Mutating a minibinder against Cas6

The target is the bacterial CRISPR-associated endonuclease Cas6. Every structure and binding outcome described here is computed, and none comes from an experiment.

Target sequence: MNATFWQEEQDEEQFVVPDNVVDLIFRIKCPSLPVDHAWSLSDEIHRELPWFPLEPQAGLHLIYGADSGNGWVRPSDGGETLYLSRRTPLILRLPKERLDEATKLSGKTLDIDGFAMEIGKSHTRFLAMTTTLYCRYLACETGQSEDEFVQSAVESLQSLNLRFKKVLCGKGTLFTTPQAPLLTRSLMVAGLSLDDAVTLQEYGIGPHRIRGFGLFVPHKTV

Starting design: DRRRARYVRRFARRRDDVRVAVEFLAAMGDAPLTDEERRLADQAEEVVREHGFYGSDRFNFFFRR

Co-folded model of the target and the binder:
């Protein structure tokens, strides 16, 4: 057996992002929706795709708008409205075996607290090949301090056998749920290997991934 | 150290990008810094703070143990 290739540099140049979990990106017609839409949007997706909440690799991308200027999105306290560009998509993270079933959303109109979202055509996107990942909304436990939140996040990352060099906590955002307000905080993880970054994107950390939480993406400059 | 030099150049060119600042800080780790690296690290930490992020040295993990 002759394994003569130069693995370290060649592995980095030869790394291929697996396609077993991808982002499915829908074009939509939706001029506006509530800023706080995690439960109402995910409820509509779960109704149309009853298997979605049962799929362990399913995740929902929430629709992000411009910050309010202080980095907080309050619970719906008068119906703050997010106005979308025509280019804003709806994105589901899914195992590839679910893609055909998920495309049945095309042609549907979702009712998000009285706001209509028409679902158009879709395409797929591979997970990012990057060593820095960002979770915009990672659920906090009740009464958790910022330091306790970071420690809990580190423990969750380590339970996935991930190695990383830096973890940074960011701004908090409150969401309305049927039971109680849910505080989230953003999290940035840097210094991952490419394999670990794929794992983190495939699994996320924390609860409610099917409602839009705990999902990791590349960080875009604001 | 080639990786360090690459991150130094990236941050020097994009001093207002929080992701680039964080990646630079991660690449520097706990190793002794040159005077130039120290100056750039101070700037990167300011960028991170200005974007509302914070970290703790107790969560600095190297890729290998």
């Amino acid at each position: 057996m002759n394994a003569t290739f130069w693995q370290e540099e060649q592995d980095e140049e030869q790394f291929v992002v697996p396609d077993n979990v991808v982002d499915l990106i829908f074009r939509i017609k939706c001029p506006s929706l509530p800023v706080d839409h995690a439960w109402s949007l995910s409820d509509e997706i779960h109704r149309e795709l009853p298997w979605f909440p049962l799929e362990p690799q399913a995740g929902l991308h929430l629709i992000y708008g411009a910050d309010s200027g202080n980095g907080w999105v309050r619970p719906s306290d008068g119906g703050e409205t997010l106005y979308l560009s025509r280019r804003t998509p709806l994105i589901l993270r899914l195992p590839k075996e679910r893609l055909d079933e998920a495309t049945k959303l095309s042609g549907k109109t979702l009712d998000i607290d009285g706001f209509a979202m028409e679902i158009g055509k879709s395409h797929t996107r591979f997970l990012a090949m990057t060593t820095t990942l960002y979770c915009r909304y990672l659920a906090c436990e009740t009464g958790q301090s910022e330091d306790e939140f970071v420690q809990s996040a580190v423990e969750s990352l380590q339970s996935l056998n991930l190695r990383f060099k830096k973890v940074l906590c960011g701004k908090g955002t409150l969401f309305t749920t049927p039971q109680a307000p849910l505080l989230t905080r953003s999290l940035m993880v840097a210094g991952l290997s490419l394999d670990d970054a794929v794992t983190l994107q495939e699994y996320g950390i924390g609860p409610h991934r099917i409602r839009g939480f705990g999902l990791f993406v590349p960080h875009k400059t604001v | 150290d080639r990786r360090r030099a690459r991150y130094v150049r990236r941050f020097a060119r994009r001093r207002d990008d929080v992701r680039v600042a964080v990646e630079f800080l991660a690449a520097m780790g706990d190793a002794p810094l040159t005077d130039e690296e120290r100056r750039l690290a101070d700037q990167a930490e300011e960028v991170v703070r200005e974007h509302g992020f914070y970290g703790s040295d107790r969560f600095n993990f190297f890729f290998r143990r």

The starting design is a 65-residue minibinder that cannot be placed reliably on the target. It serves as the first working design, the sequence that receives mutations until a better one replaces it. All mutations are in the binder.

1. Grafting R19T+F59V onto the working design leaves its predicted grip about the same. T19, in the second helix, rests on target T132 and hydrogen-bonds to the backbone of target H219, while loop residue V59 meets target V167. These contacts bring no clear advantage, so neither mutation is kept.

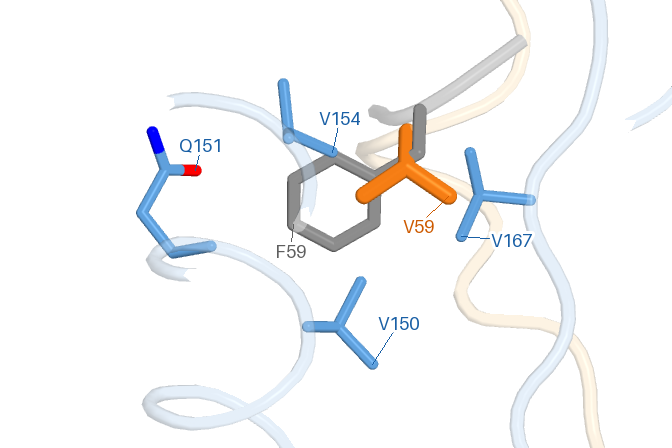
F59V is shown with the old side chain in gray, the new one in orange, and target V150, Q151, V154 and V167 in blue. Only one of the repeated predictions is pictured each time, with dashes for its possible hydrogen bonds; some don't hold up in repeat predictions, and the text doesn't count them.

2. What D17G+F53P does to predicted binding is weaken it. Both positions lie in loops, where glycine adds flexibility and proline restricts the backbone. The binder still has no dependable placement, so contacts cannot explain the loss.

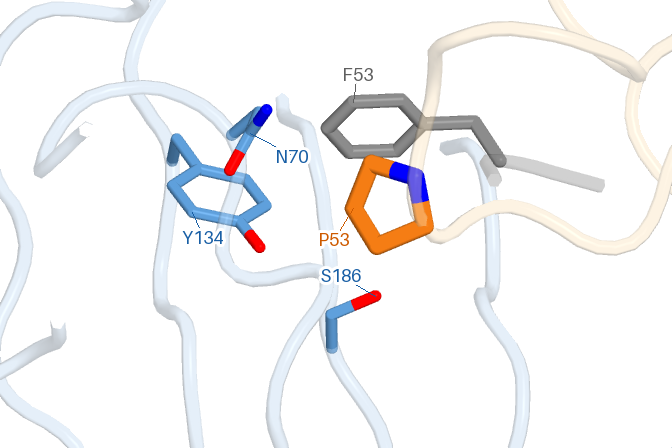
F53P is shown near target N70, Y134 and S186, with the old binder laid onto the new pose.

3. Against the working design, F53M+N60T likely loses on computed binding. These loop mutations exchange an aromatic ring for a flexible chain and an amide for a branched alcohol. The pose remains uncertain, and so does the cause.

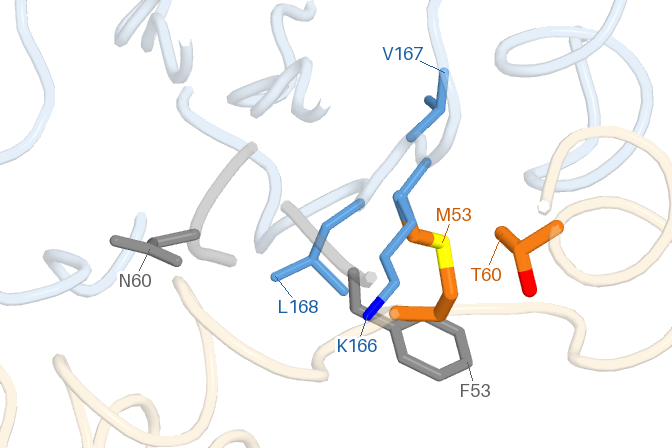
F53M+N60T is shown near target K166, V167 and L168, with the old binder overlaid on the new pose.

4. F53L+F61E appears detrimental to modelled binding. Two loop phenylalanines go, again without a trustworthy pose. Every design that removes F53 has fared worse, which hints that its ring matters, although each carries a second mutation.

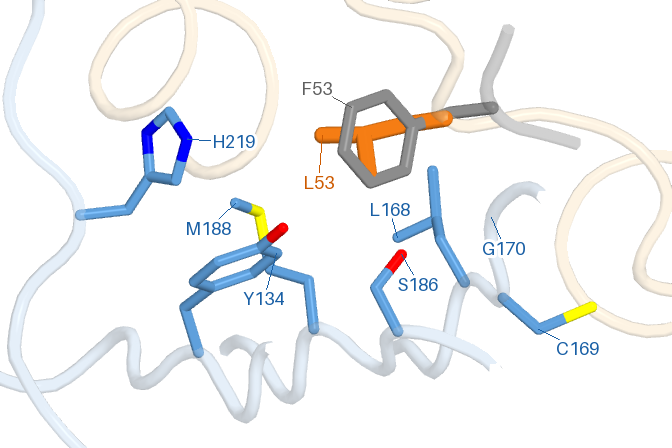
F53L is shown with target Y134, L168, G170 and M188.

5. Adding Y54R+N60G is predicted to improve the binder's grip. A defined pose emerges, with R54, in the binder's strand, forming a salt bridge to target E146 and a backbone hydrogen bond to target strand residue C169. Loop residue G60 only grazes target K166. Charge pairing plausibly helps align the strands, though the mutations are not tested separately. Both enter the working design.

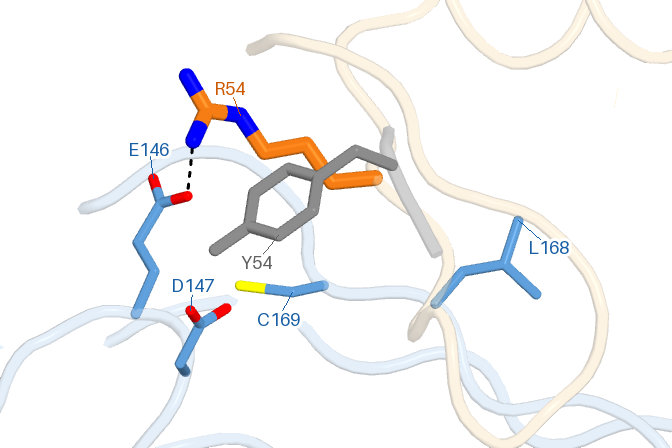
Y54R is shown with target E146, D147, L168 and C169.

6. The expected effect of R19V+F59N is to strengthen binding. V19 keeps the packing against target T132 and H219 but loses arginine's hydrogen bond. N59 gives up packing on target V154 and F164 and a backbone hydrogen bond to target K166. The binder shifts, bringing its A26 against target K165, while its R58 and F61 let go of target Q151 and K166, respectively. With so much lost, the contacts do not readily explain the gain. Both mutations are kept.

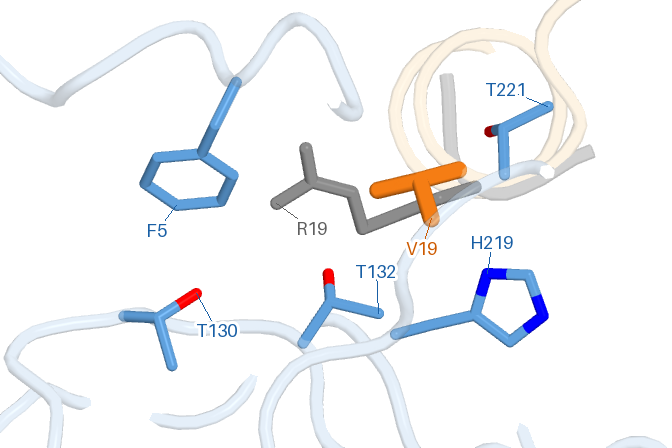
R19V is shown with target T130, T132, H219 and T221.

7. Compared with the working design, D17S+V18T likely loses on predicted binding. D17 hydrogen-bonds to target T221, whereas the shorter serine finds no lasting partner. Position 18, in the second helix, only skims the target with either residue, so the missing hydrogen bond is the likelier cause.

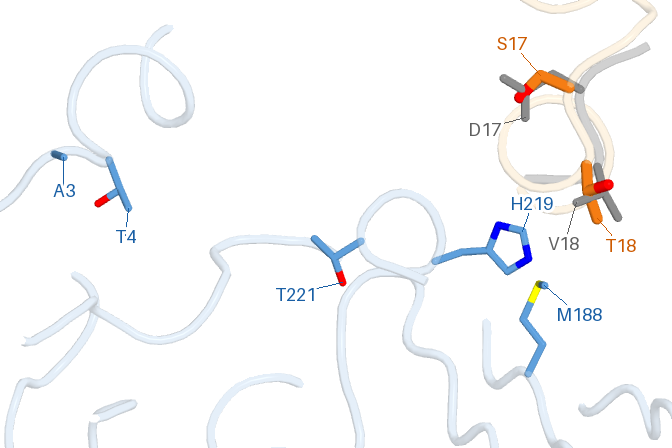
D17S+V18T is shown with target M188, H219 and T221.

8. S56A appears beneficial to computed binding. In the binder's strand, S56 makes no stable contact, but A56 forms a backbone hydrogen bond with target V167. The pose adjusts, and binder A26 reaches target A190. Since the new bond joins two backbones, removing the hydroxyl probably helps indirectly, by letting the strands settle together. A56 is carried forward.

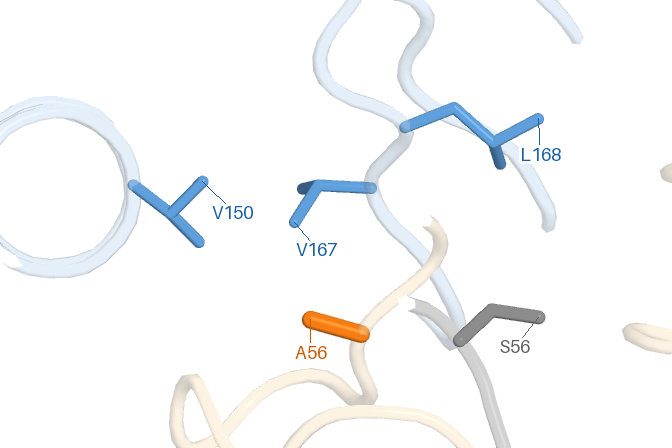
S56A is shown with target V150, V167 and L168.

9. Grafting F53W+R58A onto the working design loosens its predicted grip. F53 lies on target Y134, L168, G170 and M188, and the larger tryptophan also reaches target C169, S186 and L187. Loop residue A58 keeps the contact with target F164 and the backbone bond to target K165, but loses both arginine's packing on that lysine and its nearby like charge. Either mutation could be responsible.

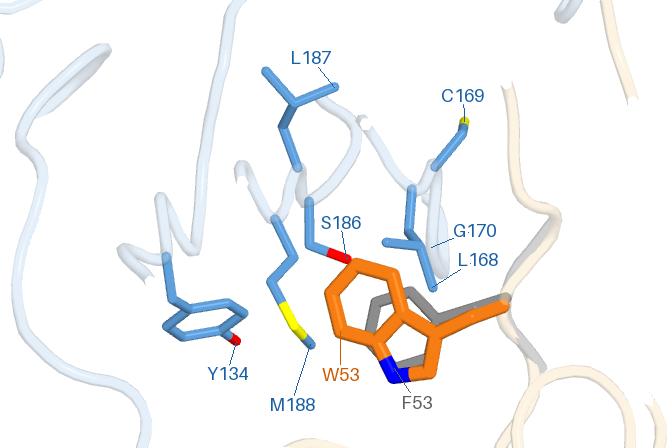
F53W is shown with target Y134, L168, C169 and M188.

10. What F53W alone does to modelled binding is weaken it. The indole covers the same enlarged patch, but binder F63 loses its contact with target K166. Fitting the bigger ring may therefore cost this working design packing elsewhere.

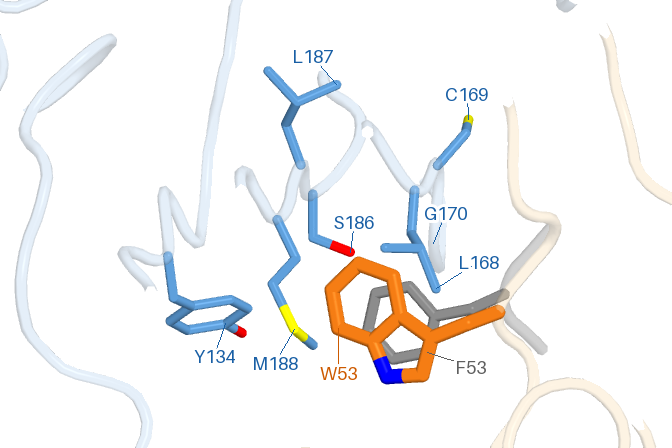
F53W is shown with target Y134, G170, S186 and L187.

11. Against the working design, F53W+F62Y is predicted to lose on binding. W53 makes the same broad contacts. In the loop near the binder's C terminus, F62 lies against target D147 and V150, whereas Y62 leaves D147 and touches target V150 and V167. That rearrangement does not rescue the tryptophan.

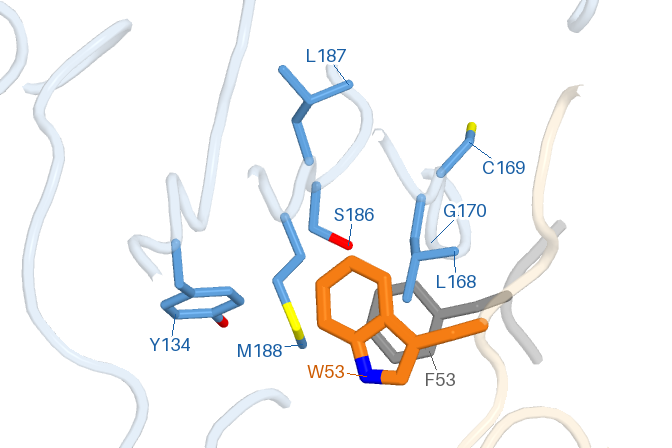
F53W is shown with target Y134, L168, S186 and M188.

12. F62Y by itself appears harmful to predicted binding. The tyrosine loses phenylalanine's contacts with target D147 and V150 and gains no steady replacement. Its hydroxyl may be costly to bury here without a hydrogen-bond partner.

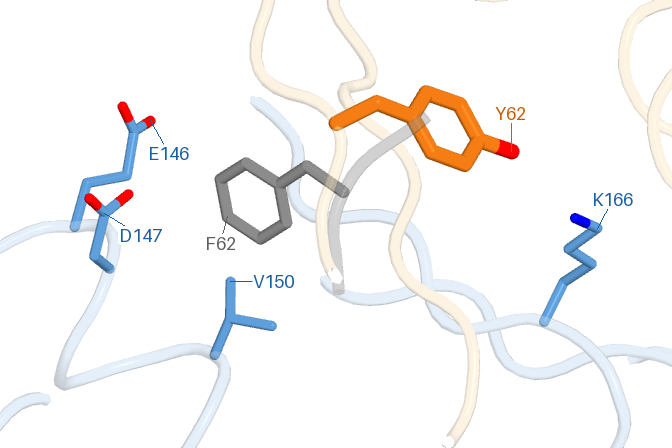
F62Y is shown with target E146, D147, V150 and K166.

13. Introducing R3K+D57G loosens the computed grip. In the first helix, R3 brushes target E8, while K3 forms a salt bridge with target E12. Loop residue G57 loses aspartate's light contacts with target V154 and K165 to V167. As the pose moves, binder R54 trades a salt bridge with target D147 for packing on target E146, and binder A26 and R58 leave target A190 and F164, respectively. A more flexible backbone beside the strand may outweigh the new charge pair.

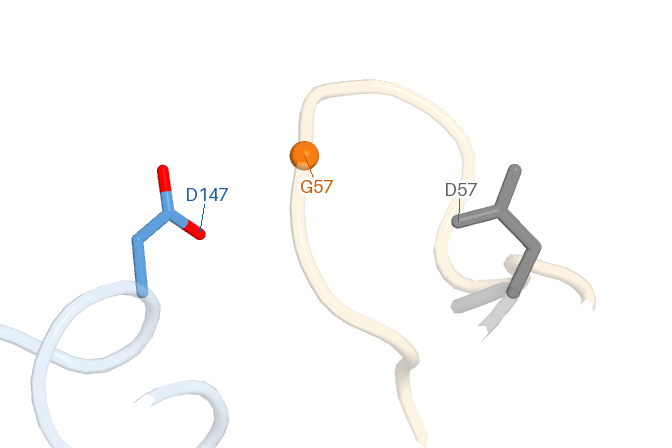
D57G is shown with target D147, with the old binder superimposed on the new pose.

14. The predicted effect of F53W+G55L is to strengthen binding. G55, in the strand, hardly reaches target V167 and L168, but leucine supplies a side chain that packs against target K166 and L168. W53 covers its wider patch, and binder F62 gains target C169, although binder R54 loses its bridge to target D147. Because F53W alone fares worse, the comparison credits G55L, probably for adding nonpolar packing. Whether tryptophan beats phenylalanine beside L55 is untested. Both mutations join the working design.

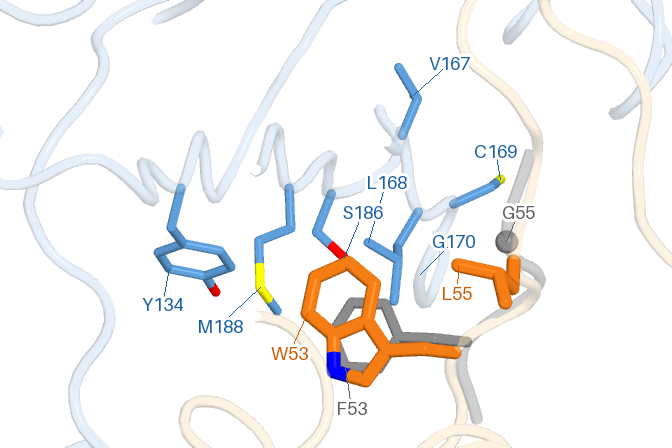
F53W+G55L is shown with target Y134, V167, L168 and M188.

15. Set against the working design, R54Y+F62L likely loses on modelled binding. Y54 retains the backbone bond to target C169 and touches target E146, but cannot form arginine's salt bridge. L62 still meets target E146, D147 and V150 but no longer reaches C169, and binder F63 comes off target K166. Lost charge pairing and reduced packing may both contribute.

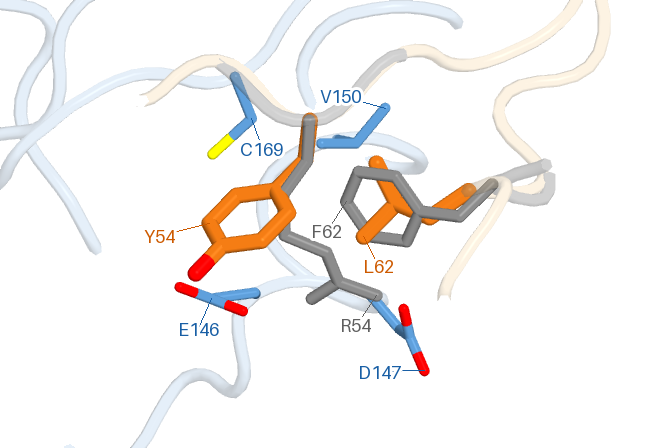
R54Y+F62L is shown with target E146, D147, V150 and C169.

16. R58A appears largely inconsequential for predicted binding. Alanine rests on target F164 as arginine does, and the positive charge near target K165 disappears. The long side chain seems to offer little net benefit or penalty, and the working design keeps R58.

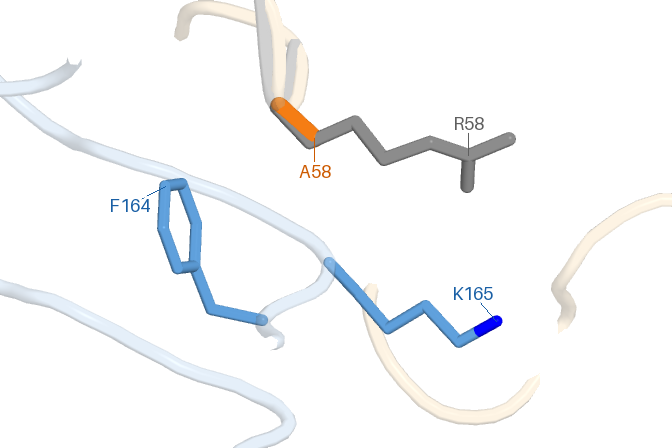
R58A is shown with target F164 and K165.

17. Grafting D17H+V22M onto the working design greatly loosens its predicted grip. H17 loses the hydrogen bond to target T221. In the second helix, V22 sits on target L168 and M188, and methionine extends to target K166, V167 and A190 as well. Binder R54 regains its bridge to target D147, without making up the loss. The missing hydrogen bond echoes design 7, and methionine may crowd the interface, but their effects cannot be separated.

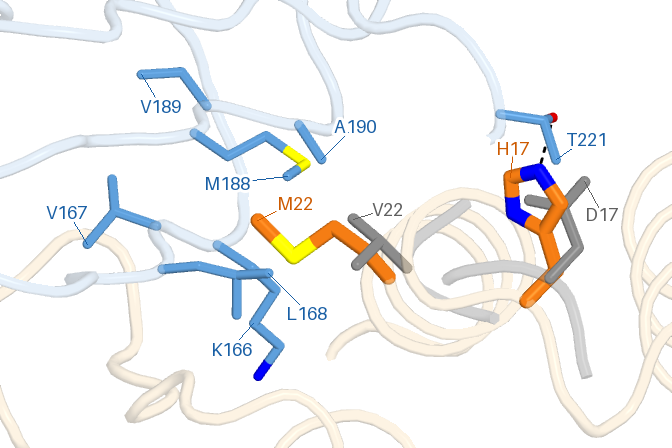
D17H+V22M is shown with target L168, M188, A190 and T221.

The best overall is design 14, which carries R19V+F53W+Y54R+G55L+S56A+F59N+N60G. It is predicted to bind far better than the starting design, with a confidently modelled interface.

Final sequence: DRRRARYVRRFARRRDDVVVAVEFLAAMGDAPLTDEERRLADQAEEVVREHGWRLADRNGFFFRR

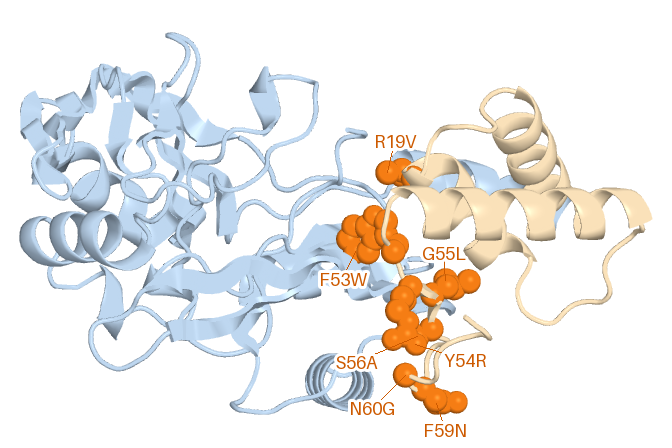
The final complex is shown with the target in pale blue, the binder in pale orange, and side chains that differ from the start as orange spheres.

For this target, the predictions favor a short binder strand whose backbone pairs with target V167 and C169. Along it they prefer arginine at 54 facing acidic target E146, leucine at 55 against target K166 and L168, and alanine over serine at 56. An aromatic residue at binder position 53 covers the patch around target Y134, L168 and M188, with tryptophan succeeding only alongside L55.

Around that core, the favored binder places compact nonpolar residues at 19, 22 and 26, with V48 on target L168 and F62 and F63 against target V150 and K166, respectively. Binder D17 hydrogen-bonds to target T221, and binder E23 to target T132, while position 58 accepts arginine or alanine. The predictions argue against tyrosine at 62. Less firmly, since these mutations come in pairs, they also discourage replacing D17, lengthening V22, removing the ring at 53 or 62 or the charge at 54, and putting glycine at 57.